The target is an RelE/StbE family addiction module toxin from Methanomicrobiales.

Target sequence: MTEYEMSEKAEKYLAKNRSIKELILKKLKYCLEEHLFDVLGECDKHELKGNLNGLWRLKVPHKRVVVYEPVGVRPYRHAKIYFIKSEEDYHNWLNSA

Starting nanobody, numbered sequentially along the chain: QVQLVESGGGLVQAGGSLRLACIASGRTSGLITVAWFRQAPGKEREFVAAINLPIDVNYYGESVKGRFTISRDNAKNTVYLQMNRLKPEDTAVYFCAAGTQYHSDVENPDTYNFWGQGTQVTVSS

Backbone model:
Amino acid sequence: MTEYEMSEKAEKYLAKNRSIKELILKKLKYCLEEHLFDVLGECDKHELKGNLNGLWRLKVPHKRVVVYEPVGVRPYRHAKIYFIKSEEDYHNWLNSA
Amino acid sequence: QVQLVESGGGLVQAGGSLRLACIASGRTSGLITVAWFRQAPGKEREFVAAINLPIDVNYYGESVKGRFTISRDNAKNTVYLQMNRLKPEDTAVYFCAAGTQYHSDVENPDTYNFWGQGTQVTVSS
């Protein structure tokens, strides 16, 4: 397994949302570090459609959504996390994108 | 269709600054990535900088990293390139380009659907 990479924006989001950070980090470690390419029911992942194809989202605790991209070359591909948003802000972002 | 118009080019002394603007018009809602490329006479087009609009991530070519900054103003459908500490080797025609599909390979000009006509930047010693 290869450690995920987190953008400064995502790190700042978690710093501002400390009460939910630990559960979200747990989900990120499990779904994006330990099981990046596995199809698991606990890891609600979807590749984004249309002109955003290549980006993925993962649903995480507290109704948050993480947008990420698998990057690198095999066997060392890892997740690059771009941002974390509430479900509402994620939906608004999708509609504006 | 999307039209891209560059502005802000000109003549500047080495060590100086210029701010280029790329103004987009037309059906701009589908744009994903906006980039700057440059081409000096007799040379191949070189990647300068890009911004991926939906995720707000910036990319820079090695020769400009630390000196140039790409940014955007969504209200004006404009992407800027702030060029500081300019050198004679920065002399080139600067082109704005825009793509409608997410690509991690932002330095590849073939991933861009629309191109501006270019603006000349000349840096004197």
């Amino acid at each position: 397994m290869t450690e995920y990479e987190m953008s400064e924006k995502a790190e700042k989001y978690l710093a501002k949302n400390r009460s939910i950070k630990e559960l979200i980090l747990k989900k990120l470690k499990y779904c994006l570090e330990e099981h990046l390419f596995d199809v698991l029911g606990e890891c609600d992942k979807h590749e984004l459609k249309g002109n955003l194809n290549g980006l993925w989202r993962l649903k995480v605790p507290h109704k948050r959504v993480v947008v990420y991209e698998p990057v690198g070359v095999r066997p060392y591909r890892h997740a690059k996390i771009y941002f974390i948003k509430s479900e509402e802000d994620y939906h608004n972002w999708l509609n504006s994108a | 269709q999307v039209q891209l118009v560059e502005s802000g080019g000109g003549l500047v002394q080495a060590g100086g600054s210029l701010r280029l603007a790329c103004i987009a018009s037309g059906r701009t809602s589908g744009l994903i990535t906006v980039a700057w490329f440059r081409q000096a006479p007799g040379k191949e087009r070189e990647f300068v900088a890009a911004i991926n609009l939906p995720i707000d991530v910036n990319y820079y070519g090695e020769s400009v990293k630390g000196r140039f900054t790409i940014s955007r103003d969504n209200a004006k459908n404009t992407v800027y390139l702030q060029m500081n500490r300019l050198k004679p080797e920065d002399t080139a025609v600067y082109f704005c380009a825009a793509g409608t599909q997410y690509h991690s390979d932002v330095e590849n000009p073939d991933t861009y659907n629309f191109w501006g006509q270019g603006t000349q930047v000349t840096v004197s010693s």

All structures and effects on binding described here are computed, and only experiments could confirm them.

Trial 1 makes I32H in CDR1, P54F in CDR2 and S104R in CDR3, and ranks worse than the starting design. Neither sequence has a reliably modelled position on the target, so contacts cannot explain the difference. The starting design remains the parent, the best design so far and the basis of the next trial.

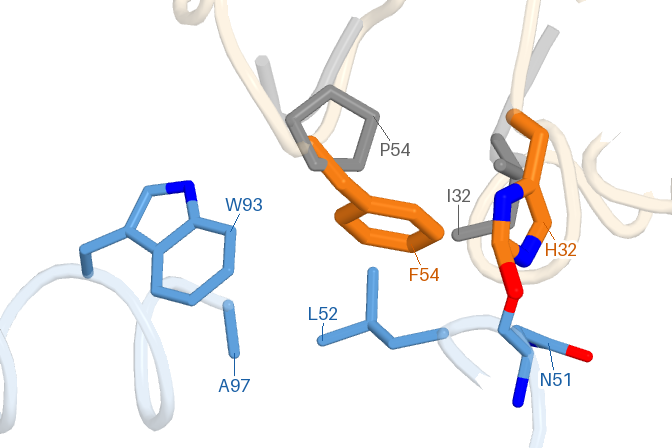
P54F and I32H near target N51, L52, W93 and A97, with old side chains in gray, new ones in orange and target residues in blue. Throughout, dashed lines are the polar contacts of just the one model drawn; the description keeps to bonds found in a majority of the models.

Trial 2, Q101E in CDR3, is predicted to impair binding. The replacement turns a neutral amide into an acid of similar size, but the binding mode is still too uncertain to show what the charge meets. It is not kept.

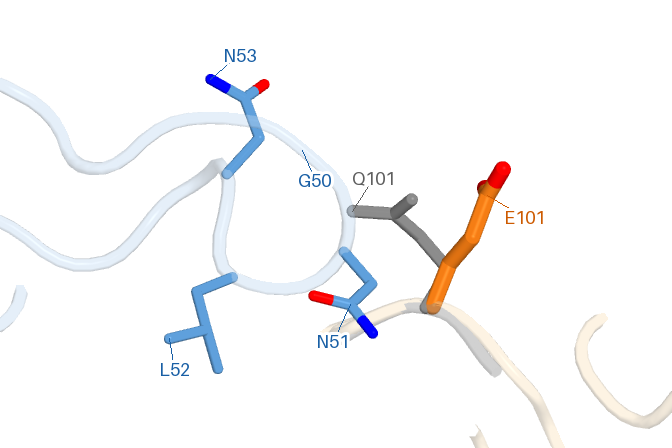
Q101E with target G50, N51, L52 and N53.

Trial 3 combines I32E, Q101T and Y102F and ranks worse. Again there is no dependable model of the complex, and the loss cannot be assigned to any one replacement. The parent is unchanged.

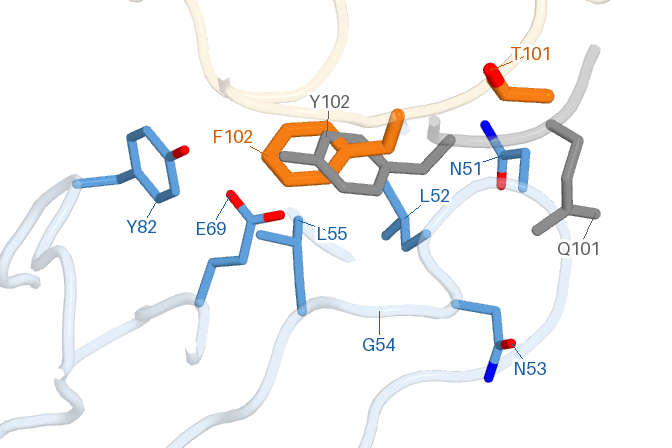
Y102F and Q101T with target residues including N51, L52, L55 and E69.

In trial 4, P54K in CDR2 is predicted to improve binding. The nanobody now takes up a well-defined position. K54 lies against target L52 and W93, and its backbone hydrogen-bonds to W93. Its side chain forms hydrogen bonds to the backbone of target W93 and S96, and to the S96 side chain. W93 is near the end of a helix, where exposed carbonyls would suit a positive amine. Replacing proline also frees a backbone NH, which may contribute. This variant becomes the parent.

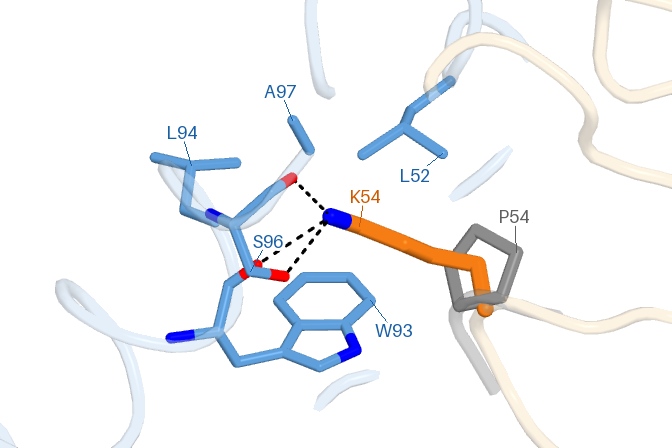
P54K with target L52, W93, L94, S96 and A97.

With Y102F in CDR3, trial 5 is predicted to bind more tightly. Either ring rests against target L52, G54, L55 and E69, and either residue makes a backbone-to-backbone hydrogen bond with target N51. Removing the hydroxyl costs a hydrogen bond to E69, but binder S104 gains one to that same residue. A plausible reading is that the ring supplies the packing while the serine is a better-placed partner for the acid. Y102F, which was part of the weaker-ranked combination in trial 3, is carried forward.

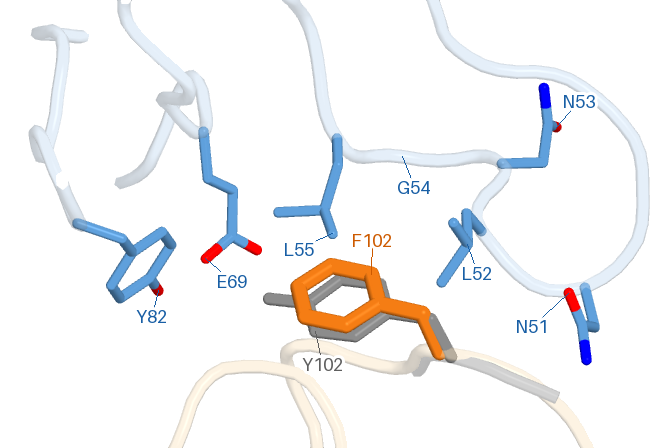
Y102F with target N51, L52, G54, L55, E69 and Y82.

Trial 6 pairs I32Y with T100I and ranks worse. Y32 keeps the isoleucine's contact with target N51 and also reaches L52. I100 makes a backbone hydrogen bond to N51, which T100 only grazes. Meanwhile binder F102 loses its contact with L52, so the new contacts may come at the cost of a more useful one. Both replacements are dropped.

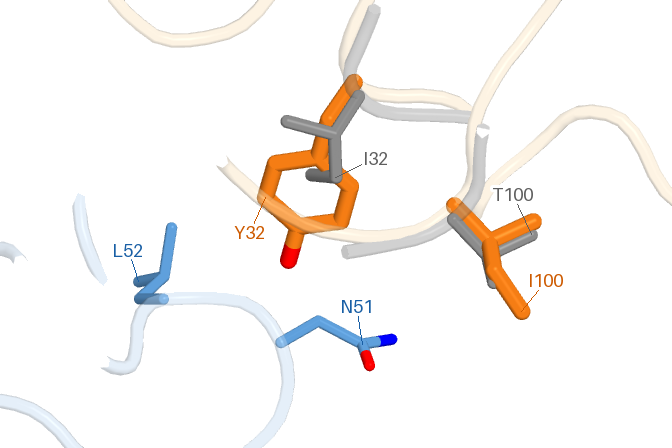
I32Y and T100I with target N51 and L52.

Trial 7, V57S in CDR2 with H103N in CDR3, leaves predicted binding about the same. V57 sits against target Y82, and the smaller, polar serine gives up that contact. Position 103 has no lasting contact with either side chain. The valine's packing therefore seems to matter little, unless H103N offsets its loss. The parent stays.

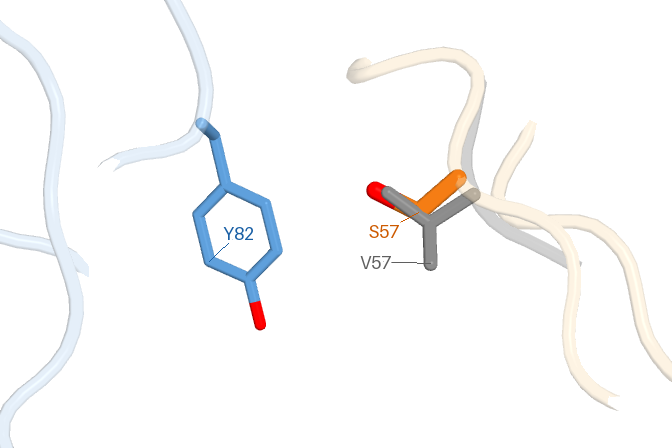
V57S with target Y82.

G99A and Q101R, both in CDR3, are predicted to improve binding in trial 8. Like the glutamine, R101 lies against target N51 and hydrogen-bonds to the backbone of G50. Position 99 stays clear of the target, so the contacts do not explain the gain. Alanine might stiffen the loop, or arginine might suit the backbone carbonyl better, but the two effects are not separated. Both replacements join the parent.

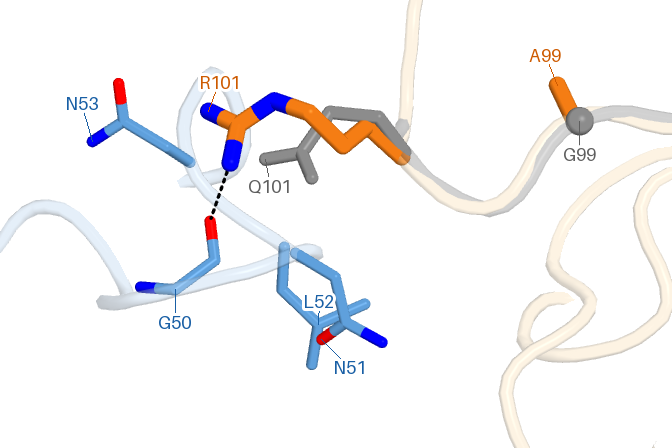
Q101R and G99A with target G50, N51, L52 and N53.

Trial 9 makes I55K in CDR2 and is predicted to bind far more weakly. In the parent, I55 packs against target Y82 and its backbone hydrogen-bonds to target K9. With lysine here, the complex can no longer be modelled reliably. The likely problem is the loss of a branched hydrophobic group beside an aromatic ring, perhaps worsened by positive charge near K9. I55 is retained.

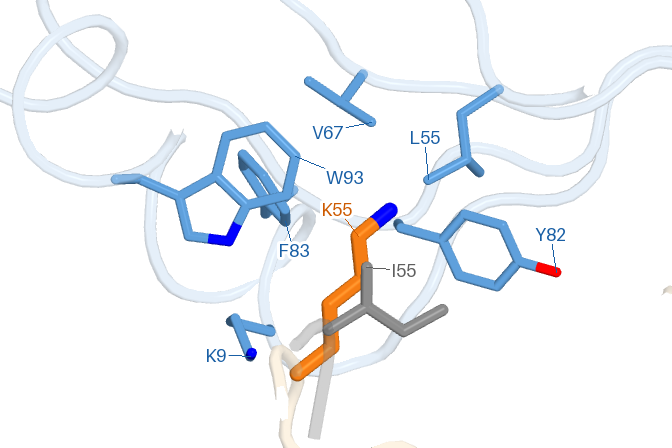
I55K laid onto the parent's pose, with target K9, L55, Y82, F83 and W93.

Trial 10 brings together I32V, R101P and T111I, and ranks much worse. V32 still touches target N51, and position 111 remains off the interface. P101, which cannot donate a hydrogen bond, loses the bond to the target G50 backbone and only brushes N51. Binder K54 also loses its packing on W93 and its hydrogen bonds to the backbone of W93 and S96. New contacts, from the binder G30 backbone to N51 and from K54 to A97, do not compensate. A proline that distorts CDR3 is a reasonable suspect, though it is not tested alone. None of the three is kept.

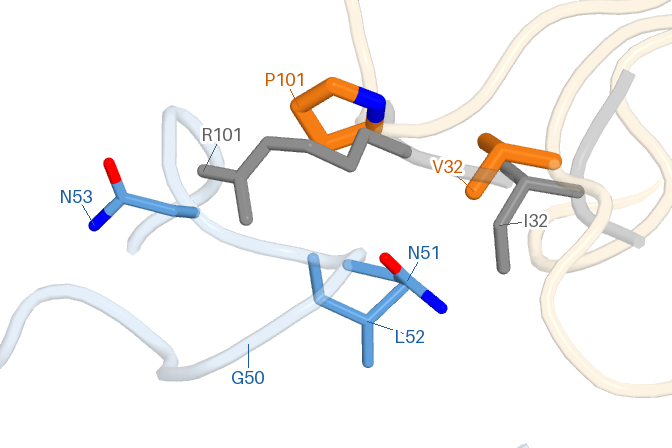
R101P and I32V with target G50, N51, L52 and N53.

In trial 11, K54W is predicted to impair binding severely. The tryptophan keeps the backbone hydrogen bond to target W93 and spreads over L52, W93, L94 and A97. It loses the lysine's hydrogen bonds to the S96 side chain and to the backbone of W93, L94 and S96. Binder R101 also comes away from target G50 and N51. Broader hydrophobic contact appears to be a poor exchange for an amine at this helix end, and K54 stays.

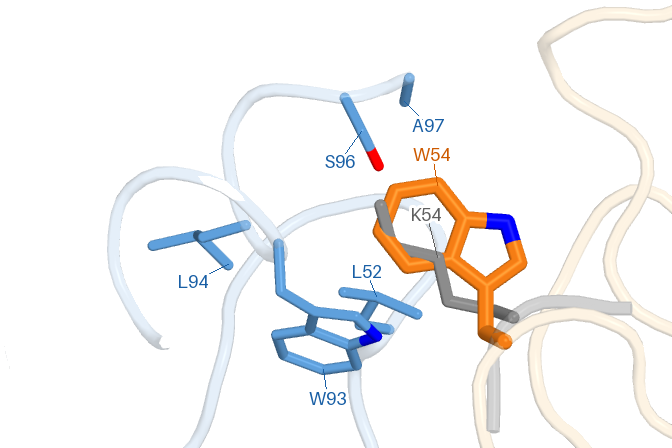
K54W with target L52, W93, L94, S96 and A97.

Trial 12, with L31I in CDR1 and H103N and T111I in CDR3, ranks better. None of these positions holds a steady contact with the target before or after, so direct contacts offer no explanation. An effect on loop shape is possible, but no single replacement can be credited. All three are carried forward.

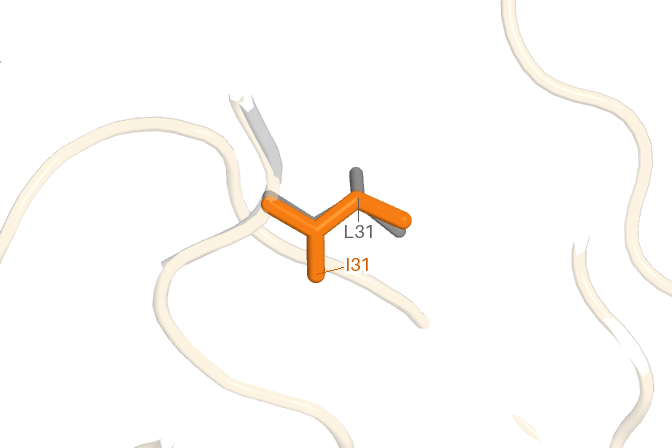
L31I, with no target residue close enough to be drawn.

Trial 13 combines K54L with T100R and is predicted to bind much more weakly. Position 100 just skims target N51 as either threonine or arginine. L54 contacts target L52, W93 and A97 and keeps the backbone hydrogen bond to W93, but its side chain cannot bond to the helix end. This echoes K54W and again suggests that the amine matters, although T100R may share the blame. The parent is unchanged.

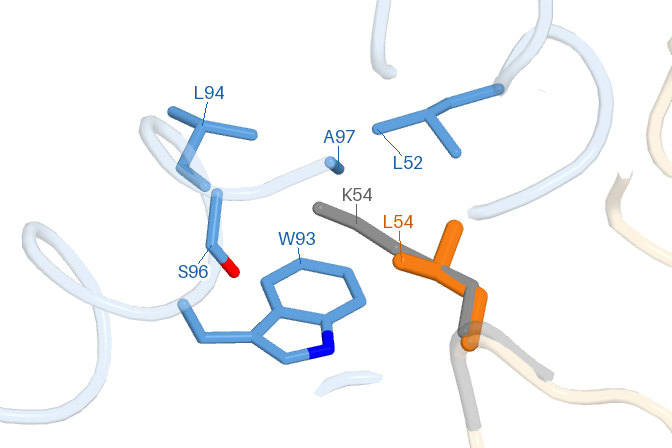
K54L with target L52, W93, L94, S96 and A97.

S104F in CDR3 ranks far worse in trial 14. The serine's hydrogen bond to target E69 gives way to a ring lying against the acid, and the backbone of binder I55 loses its bond to target K9. Covering a carboxylate without offering it a polar partner is probably costly, and the added bulk may shift the nanobody. S104 is retained.

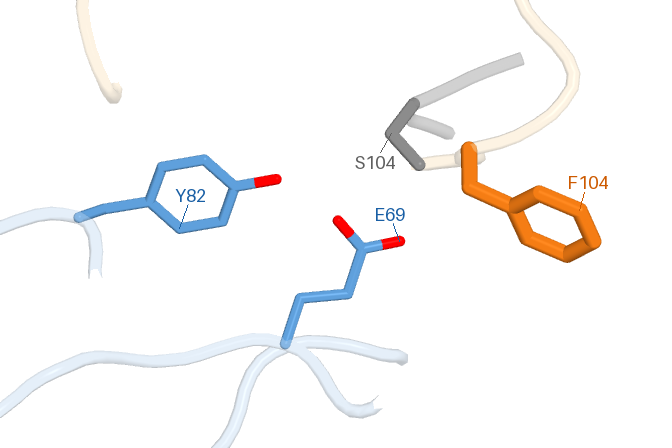
S104F with target E69 and Y82.

Trial 15 restores the starting residue with F102Y and is predicted to impair binding strongly. The tyrosine keeps the phenylalanine's contacts and adds hydrogen bonds to target E69 and Y82, while binder D56 gains a salt bridge with target K9. These additions do not explain the loss, though the hydroxyl may be costly to bury. The direction agrees with trial 5, and F102 stays.

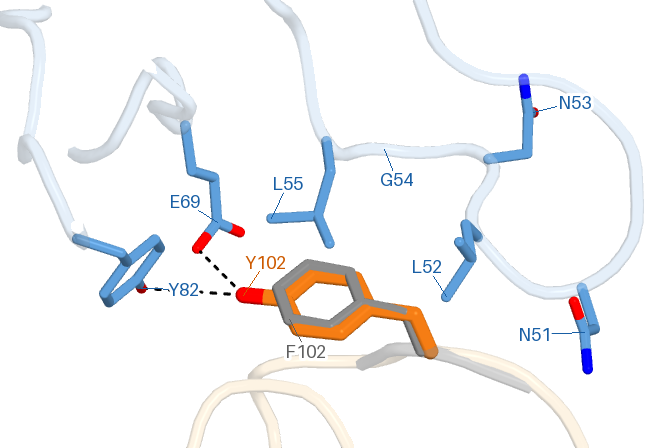
F102Y with target N51, L52, G54, L55, E69 and Y82.

With F102E, trial 16 ranks much worse. The glutamate keeps the backbone hydrogen bond with target N51 and touches L52 and L55, but it no longer packs against G54 or E69, and its negative charge sits close to that of E69. Binder K54 loses its bond to the target L94 backbone. The salt bridge between binder D56 and target K9 appears here too, but presumably cannot make up for repulsion and the missing ring. The replacement is dropped.

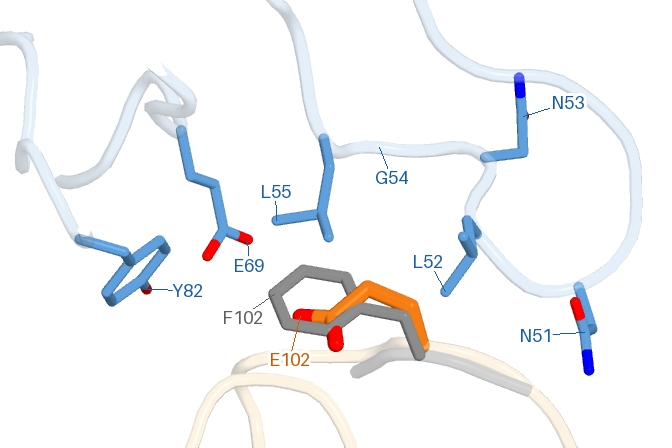
F102E with target N51, L52, G54, L55, E69 and Y82.

Trial 17 makes K54F and F102I together, and the variant is predicted to bind far more weakly. It has no reliable placement on the target. The amine that bonds to the helix end and the ring that covers target L52, G54 and L55 are removed at once, so their shares of the loss are unknown. The parent stands.

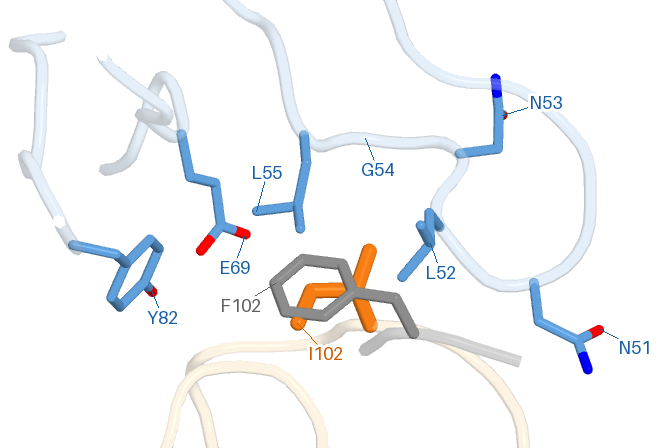
F102I with target N51, L52, G54, L55, E69 and Y82.

In trial 18, I55G ranks far worse. The parent's I55 packs against target Y82 and F83, with its backbone bonded to K9, whereas the glycine variant has no well-defined binding mode. Glycine removes the side chain and may loosen CDR2. Since both lysine and glycine fare badly, lost hydrophobic packing is a likelier common cause than charge. I55 is kept.

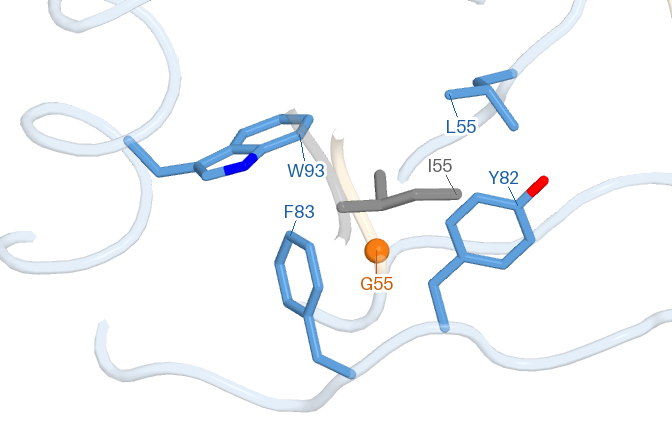
I55G with target L55, Y82, F83 and W93.

The best design overall comes from trial 12 and carries L31I, P54K, G99A, Q101R, Y102F, H103N and T111I. It ranks far better than the start, and its interface is modelled with confidence.

Final sequence: QVQLVESGGGLVQAGGSLRLACIASGRTSGIITVAWFRQAPGKEREFVAAINLKIDVNYYGESVKGRFTISRDNAKNTVYLQMNRLKPEDTAVYFCAAATRFNSDVENPDIYNFWGQGTQVTVSS

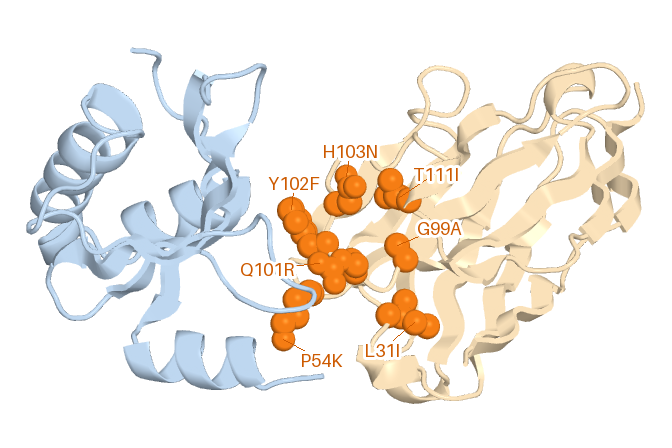
The final complex, with the target in pale blue, the binder in pale orange and side chains that differ from the start as orange spheres.

The predictions favor an interface carried by binder positions 54 and 55 in CDR2 and 102 and 104 in CDR3. Position 54 does best with lysine, which lies along target L52 and W93 and hydrogen-bonds to the helix end at W93, L94 and S96. Position 55 favors a hydrophobic side chain, here isoleucine, against target Y82 and F83. Position 102 favors phenylalanine over target L52, G54 and L55, and position 104 a small hydrogen-bond donor such as serine for target E69. Binder R101 against target N51 and V57 against Y82 complete the interface, with less evidence that those exact side chains are needed.

The predictions disfavor hydrophobic substitutes for K54, lysine or glycine at 55, a hydroxyl or an acid at 102, a bulky ring at 104, and probably proline at 101. Added contacts often accompany a worse rank, so the models favor preserving these pairings over simply touching more of the target.